An aspartate on a helix is the natural place to start reading this site. Three neighboring residues of the starting binder gather around it, and a charged group in that position has strong preferences about its company. The target is a conserved plasmid protein from the bacterium *Treponema primitia*, and the binder is a nanobody, a single antibody domain that touches its target mostly through three loops, CDR1 to CDR3.

Target sequence: MGYEIRFLDSALEDVDSIIVYLSQFYPSTPQKFLDALERCTVNLKNNPVMYALYPDNPAFRRVVLSDYLVFYKVDEEKSLVEIYRILHGSRNLSQNIPEQGSQ

Starting nanobody: QVQLQESGGGLVQAGGSLRLSCAASGSISGILYTGWYRQAPGKEREFVAGISYSGSTIYADSVKGRFTISRDNDTVYLQMNSLKPEDTAVYYCAAVLLSGGDSSDLYQYWGQGTQVTVSS

A model of the two together, with the target as the first chain:
Amino acid sequence: MGYEIRFLDSALEDVDSIIVYLSQFYPSTPQKFLDALERCTVNLKNNPVMYALYPDNPAFRRVVLSDYLVFYKVDEEKSLVEIYRILHGSRNLSQNIPEQGSQ
Amino acid sequence: QVQLQESGGGLVQAGGSLRLSCAASGSISGILYTGWYRQAPGKEREFVAGISYSGSTIYADSVKGRFTISRDNDTVYLQMNSLKPEDTAVYYCAAVLLSGGDSSDLYQYWGQGTQVTVSS
Repeated sequence: MGYEIRFLDSALEDVDSIIVYLSQFYPSTPQKFLDALERCTVNLKNNPVMYALYPDNPAFRRVVLSDYLVFYKVDEEKSLVEIYRILHGSRNLSQNIPEQGSQ
Repeated sequence: QVQLQESGGGLVQAGGSLRLSCAASGSISGILYTGWYRQAPGKEREFVAGISYSGSTIYADSVKGRFTISRDNDTVYLQMNSLKPEDTAVYYCAAVLLSGGDSSDLYQYWGQGTQVTVSS
């Protein structure tokens, strides 16, 4: 009995921005990021509470994916993992976390 | 149930042009990234060009100014101009897409490849 994954529009926009940014360094870098993200989603389907709660806003859980942080919520009632944001670890996280899942 | 199909390969003289197509079919809800890769005999597969969800394009240095990637709905194109013998390879498209149905999972799919041969 596995969970379903859903990327919110904000997370899809984040992925697009990351692809464009990474392309400035090496052409293969966006693909490596996407491979890692795919592995992350496989892990979440199998164990959605695998990663720790985000201390600054425990409405979210946080996955570290190289230099990026994946923020998600688990909807146990719907057996659904909603991926909200994928942000570079150097960004101001308090301004970028979606209000819908706020405290 | 998603399939990618390349077309447009063939034999062309140096300095000529070809247009490759990569069509996605099946139950998909979105295409996040499509890339063209190539592999010459005895060499590793290398990146050629890519197009993101927003339409931003990325090119390997070896093809900048000669190749143009574009997208029209479900089909991604690679216009290859000023072809050189060193462009000879099997060209593959690969796409990162969201599957339809019960989830929006990320999956990567590869096409079968299309041969491009550039004679001098």

Numbering simply runs along each chain as shown, not by an antibody scheme. The aspartate is target D16. Binder S52 and S54 hydrogen-bond to it, and Y53 rests against it, all from CDR2. CDR3 covers more ground: it runs beside the target strand E4 to F7, reaches K45, and ends near Q31 and D35 on a helix. Greasy binder side chains, among them L32, L98 and L106, fill in around target L12, F7 and L37.

Every structure and every outcome here is a computer estimate drawn from predicted interfaces; nothing has been measured in a lab. Each mutant is compared with the parent, meaning the best-ranked design so far, which at first is the starting nanobody.

The first mutant carries four mutations: S52D, V96A, S104R and D105E. In the parent, S52 hydrogen-bonds to target D16 and V96 sits against L34. S104 pairs backbone to backbone with I5, and its side chain bonds to the backbone of I5 and F7. D105 touches I5 and forms a salt bridge with K45. Predicted binding is weaker, so the parent stays. The model gives no trustworthy placement for the new side chains. One likely problem is S52D, which sets a second negative charge near D16, but four mutations together can't be untangled.

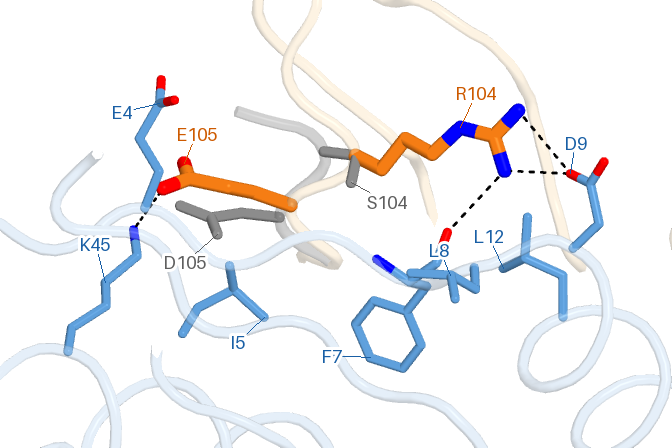
S104R and D105E, with the old side chains in gray, the new ones in orange and target residues, including E4, I5, F7 and K45, in blue. In every panel, a dashed line is a polar contact in that particular model; the text counts only contacts that most of the models share.

The second mutant combines Y33W, Y53E, I58H and S104N. Y33 leans on target I19, Y53 lies along D16 while its backbone hydrogen-bonds there, and I58 covers S23. S104 is the strand-pairing residue just described. This mutant also ranks worse, and the parent is kept. Again the new contacts can't be read with any certainty. Y53E brings an acid toward D16, a plausible source of repulsion, though its share of the loss is unknown.

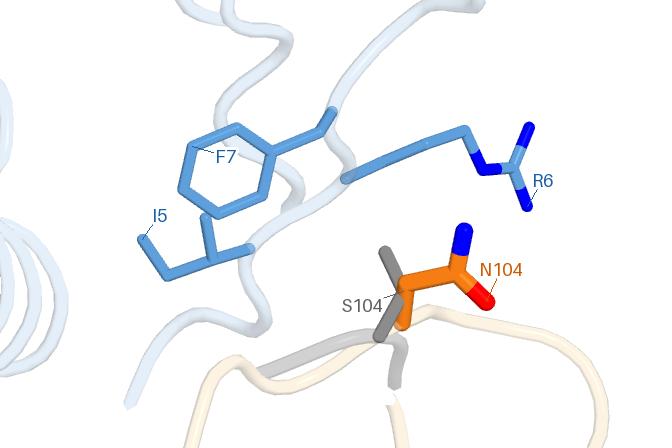
S104N beside target residues I5, R6 and F7.

Next comes a single mutation, S52E, at the serine that hydrogen-bonds to D16. It is predicted to be harmful, and the parent is unchanged. No reliable pose comes with the result, but with only one mutation there is no doubt about which one is responsible. Glutamate is both larger than serine and negatively charged, so crowding and repulsion near D16 are the likely reasons.

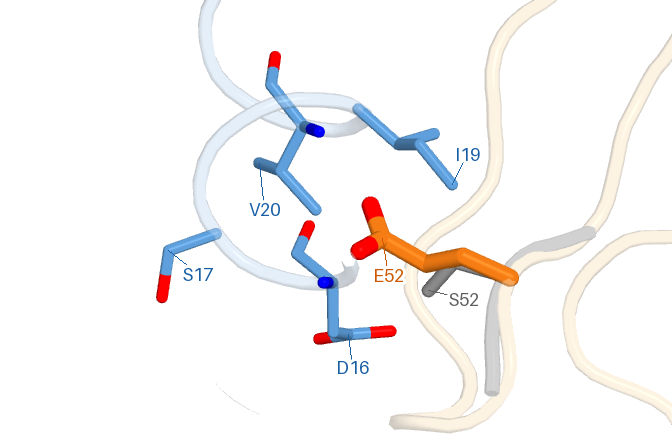
S52E laid onto the parent's pose, near target D16, S17, I19 and V20.

Q108D moves to the far end of CDR3. Q108 hydrogen-bonds to target Q31 and D35, a neutral side chain beside an acid. With aspartate there instead, predicted affinity falls and the parent stands. The model leaves the new contacts unresolved. The likely reason is charge: D108 would face D35 with the same sign.

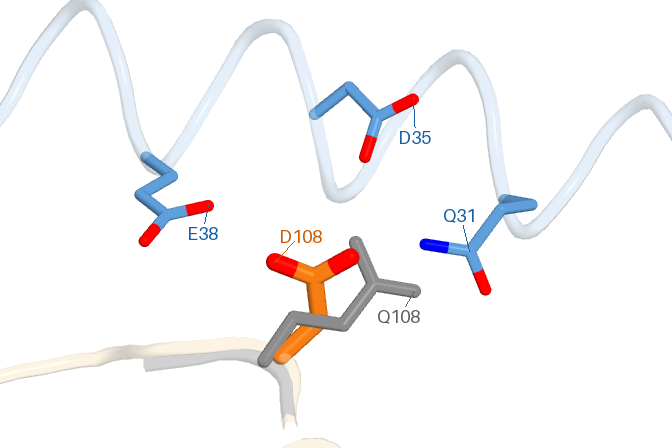
Q108D laid onto the parent's pose, near target Q31, D35 and E38.

S52D now appears alone. Aspartate is shorter than glutamate, so it tests whether a smaller acid can take the place of the serine beside D16. Predicted binding is far weaker, and the parent remains. The interface isn't placed dependably. Since the shorter acid fares badly too, negative charge near D16 looks like a better explanation than length alone.

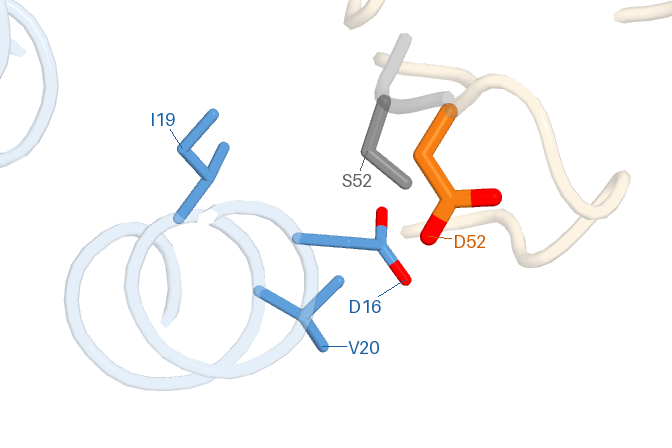
S52D near target D16, I19 and V20.

The next mutant has four mutations: S52T, S103N, S104Y and Q108K. S52 and Q108 make the hydrogen bonds already described, S104 pairs with the strand, and S103 only brushes E4 and I5. This one ranks better and becomes the new parent. T52 keeps the bond to D16 and adds contact with I19. N103 pairs with F7 through its backbone, bonds to F7's backbone through its side chain, and touches L12. Y104 lies against E4, R6 and L80, while D105 takes over the backbone pairing with I5. K108 forms a salt bridge with D35, touches Q31, and hydrogen-bonds to E38 through its backbone. Elsewhere, D102 gains a salt bridge with R6 and L98 reaches F7. Lysine's positive charge suits the acids near 108, but the gain belongs to the set, not to any one mutation.

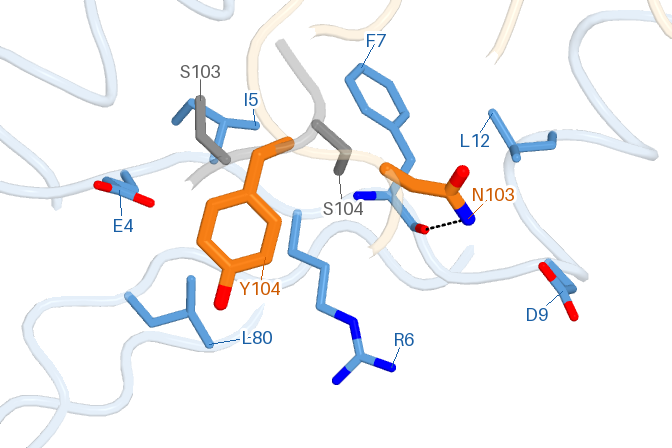
S103N and S104Y along the target strand, with E4, I5, R6, F7, D9, L12 and L80.

On this new parent, a mutant combines L32F, T52S, N103Y and Y107D. L32 touches target L12 and V15, T52 serves D16 and I19, N103 holds F7 and L12, and Y107 sits loosely near E38 and K45. Predicted binding is far weaker, so the parent is retained. The model can't settle the new interface. Tyrosine lacks the amide group asparagine carries, which may cost the hold on F7, but three other mutations share the blame.

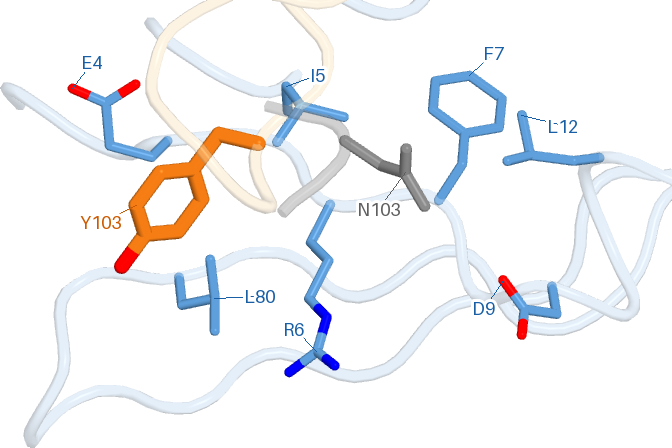
N103Y near target E4, I5, R6, F7, D9, L12 and L80.

S54R and L106Q come together next. S54 hydrogen-bonds to D16 through both backbone and side chain, and L106 fills a patch formed by F7, L37 and E38. The pair ranks worse, and the parent holds. Here the pose is readable. R54 forms a salt bridge with E13 and stays in touch with D16, yet Q106 has only loose contact with E38, T41 and K45. The D102 salt bridge with R6 disappears, as do N103's backbone pairing with F7 and its contact with L12. Polar glutamine is probably a poor substitute for leucine against F7 and L37, though the two mutations aren't separated.

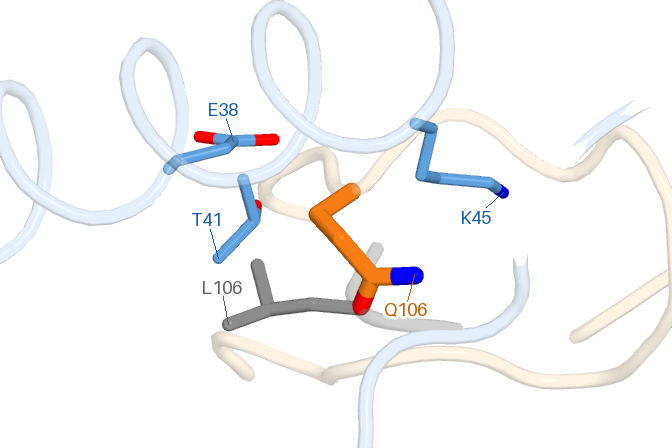
L106Q, with the old binder laid onto the new pose, near target E38, T41 and K45.

I58Y is a single mutation in CDR2, where I58 rests on target S23. It exchanges a compact greasy side chain for a large aromatic one with a hydroxyl. It is predicted to be very harmful, and the parent doesn't change. With no dependable pose, the contacts can't explain why; tyrosine's extra size is one possibility.

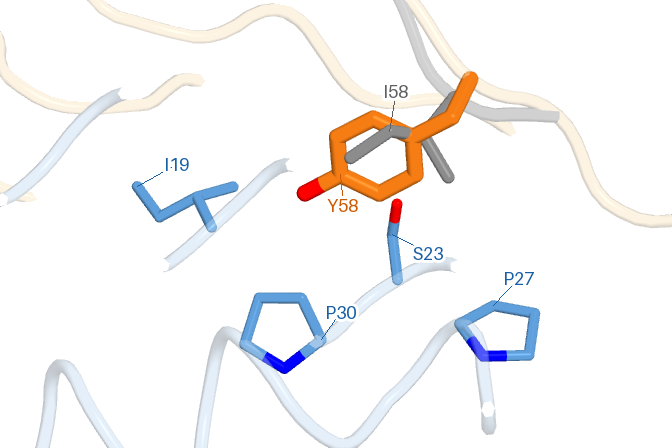
I58Y laid onto the parent's pose, near target I19, S23, P27 and P30.

T52S and N103T are both modest changes. T52 bonds to D16 and touches I19; N103 bonds and pairs with F7 and touches L12. Predicted affinity falls, and the parent is kept. S52 retains the D16 bond but loses I19, as expected without threonine's methyl group. T103 turns to E4 and L80, giving up F7 and L12. Y104 regains backbone pairing with I5 but leaves E4 and R6, and the D102 salt bridge is lost. The two mutations can't be ranked against each other.

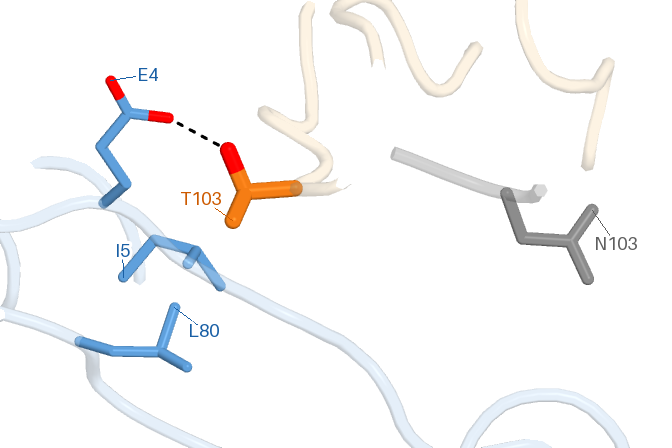
N103T, with the old binder laid onto the new pose, near target E4, I5 and L80.

Four mutations follow: Y53H, L98N, L106F and K108E. In the parent, Y53 touches L12 and hydrogen-bonds to D16 through its backbone, L98 sits on F7 and L12, L106 covers F7, L37 and E38, and K108 bridges to D35. The mutant ranks worse, leaving the parent in place. H53 keeps only the backbone bond, N98 finds no lasting partner, and F106 reaches F7 alone. E108 hydrogen-bonds to Q31 but now sits near D35 and E38 with a matching charge. D102 and N103 also lose contacts. The charge reversal at 108 is a likely contributor, not a proven sole cause.

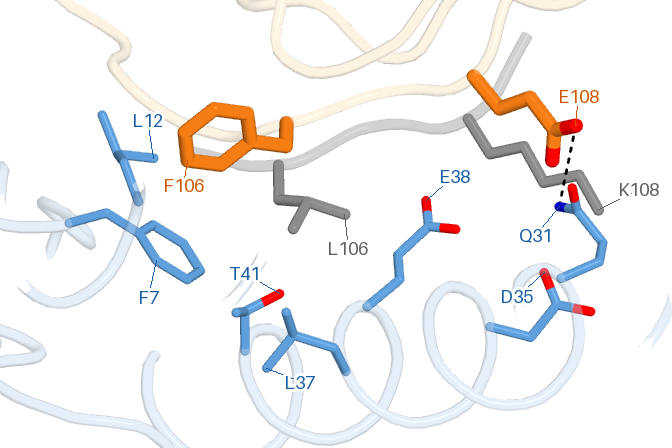
L106F and K108E near target F7, L12, Q31, D35, L37, E38 and T41.

Another set of four is S54K, I58A, D102Y and N103M. S54 bonds to D16, I58 covers S23, D102 forms the salt bridge with R6, and N103 holds F7. Predicted binding is much weaker, and the parent survives. None of the new contacts can be trusted. Tyrosine has no negative charge to offer R6, which fits a loss, but the individual costs remain hidden.

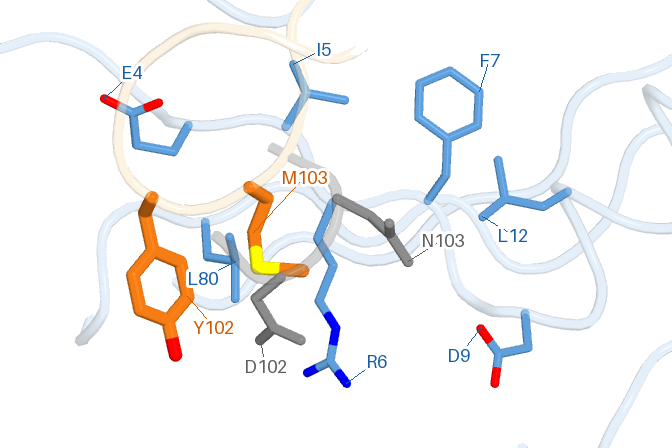
D102Y and N103M near target E4, I5, R6, F7, D9, L12 and L80.

D105K stands alone. D105 pairs with I5 through its backbone, bonds to I5's backbone through its side chain, and forms a salt bridge with K45. The mutant ranks far worse, so the parent is unchanged. Its pose is unresolved, but the chemistry is suggestive: lysine replaces an attraction to K45 with a likely repulsion.

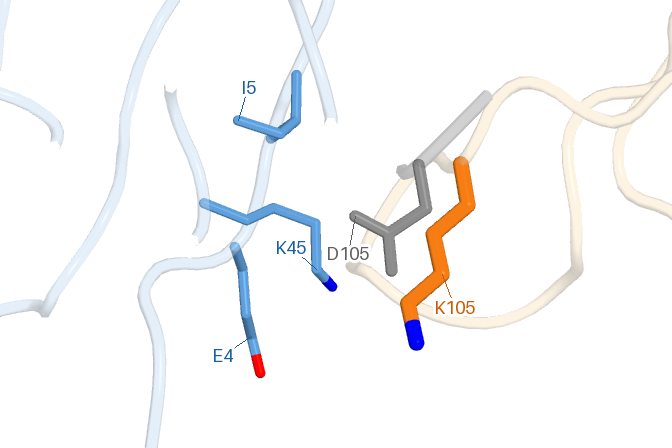
D105K near target E4, I5 and K45.

T52S returns, this time with N103S, which puts the starting design's serines back at both positions while keeping Y104 and K108. The residues replaced are the D16 and I19 contact and the F7 and L12 contact. Predicted affinity drops sharply, and the parent stays. No clear interface emerges. Serine, like threonine and tyrosine before it, lacks asparagine's amide, a possible reason for the loss at 103, although T52S is again present.

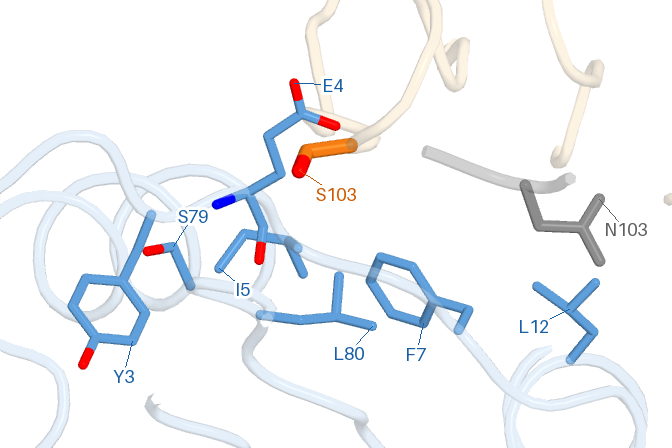
N103S laid onto the parent's pose, near target Y3, E4, I5, F7, L12, S79 and L80.

D105E and K108E come as a pair. D105 forms the salt bridge with K45 and holds I5; K108 bridges to D35 and touches Q31. The pair is predicted to be very harmful, and the parent is kept. The model offers no firm contacts. D105E preserves the charge while adding length, whereas K108E reverses the charge beside D35, making it the easier loss to rationalize.

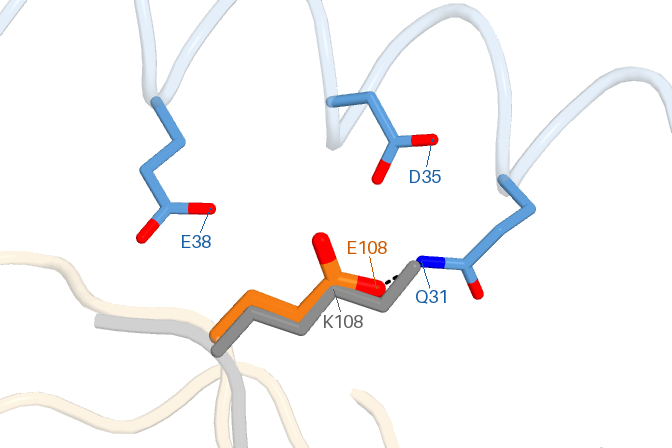
K108E near target Q31, D35 and E38.

G30S is a small change in CDR1, where G30 has no lasting contact with the target. Predicted binding is stronger, and this mutant becomes the parent. S30 only grazes L12. L106 gains T41, while N103 loses L12 and K108 loses Q31. That mixed exchange doesn't really explain the improvement.

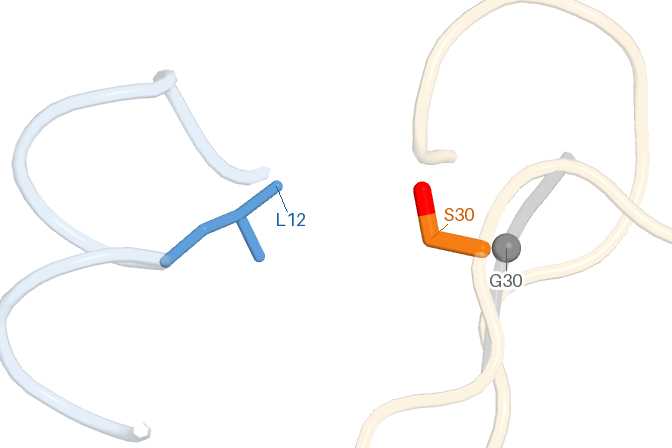
G30S near target L12.

I58Y is now tried on the new parent, where I58 touches both S23 and P27. It ranks worse, and the parent remains. This time the pose is clear: Y58 keeps S23 and trades P27 for P30. Y33 loses I19 and L106 loses T41. Those lost greasy contacts may outweigh what the larger ring finds.

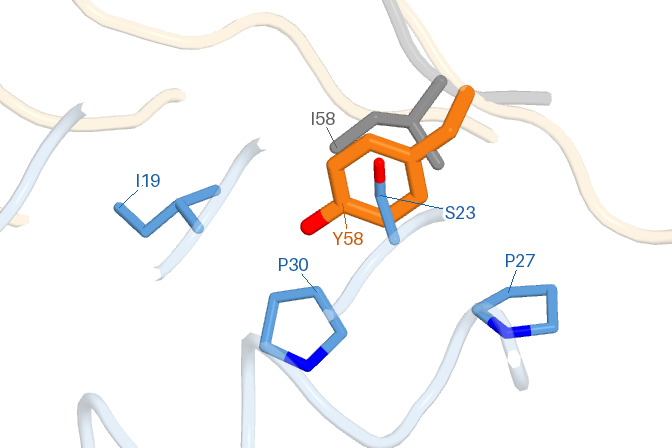
I58Y near target I19, S23, P27 and P30.

I58Y then appears with Y107K. I58 has the same S23 and P27 contacts, and Y107 still sits loosely by E38 and K45. Predicted affinity rises, and the double mutant takes over as parent. Y58 again meets S23 and P30, and K107 stays loosely near E38. Y33 still loses I19, and D105 loses its side-chain bond to I5's backbone, but L106 keeps T41. Because the previous mutant had I58Y alone, Y107K accounts for the difference between them. A positive charge near E38 is a reasonable but partial explanation, since the contact is slight.

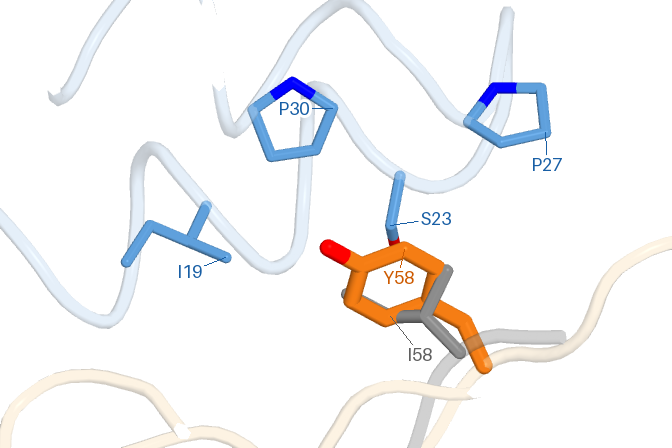
I58Y, from the mutant that also carries Y107K, near target I19, S23, P27 and P30.

That double mutant is the overall best, and it ranks far better than the starting design. It carries S30, T52, Y58, N103, Y104, K107 and K108.

Final nanobody: QVQLQESGGGLVQAGGSLRLSCAASGSISSILYTGWYRQAPGKEREFVAGITYSGSTYYADSVKGRFTISRDNDTVYLQMNSLKPEDTAVYYCAAVLLSGGDNYDLKKYWGQGTQVTVSS

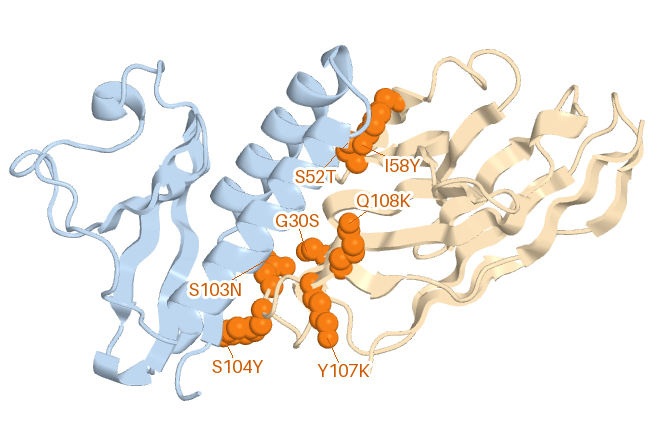
The whole complex, with the target in pale blue, the binder in pale orange and the side chains that differ from the start as orange spheres.

What does this target want from a binder? Around target D16, the predictions favor small, neutral, hydrogen-bonding side chains. Threonine at 52 belongs to the best design, and acids there are the clearest thing to avoid, since both fail as single mutations. S54 is best left alone on present evidence, though its arginine and lysine versions were only seen in company.

Along the target strand, the favored pattern is asparagine at 103, tyrosine at 104 and aspartate at 105. Four replacements for N103 all rank worse, always alongside other mutations. At 105 the acid faces K45, and lysine alone is strongly disfavored; glutamate also fares poorly, but only in combinations. D102 offers a matching negative charge to R6.

The greasy patch of F7, L12 and L37 favors leucine at 98 and 106. Polar replacements there rank worse, as does phenylalanine at 106, again with other mutations present. Near D35 and E38, the predictions favor lysine at 108 and disfavor acids, with aspartate the one tested alone, against the original glutamine.

Position 58 teaches caution. Tyrosine there ranks worse by itself on two parents, yet belongs to the best design once lysine sits at 107. A mutation's predicted value depends on its neighbors, so a verdict on one parent may not carry over to the next.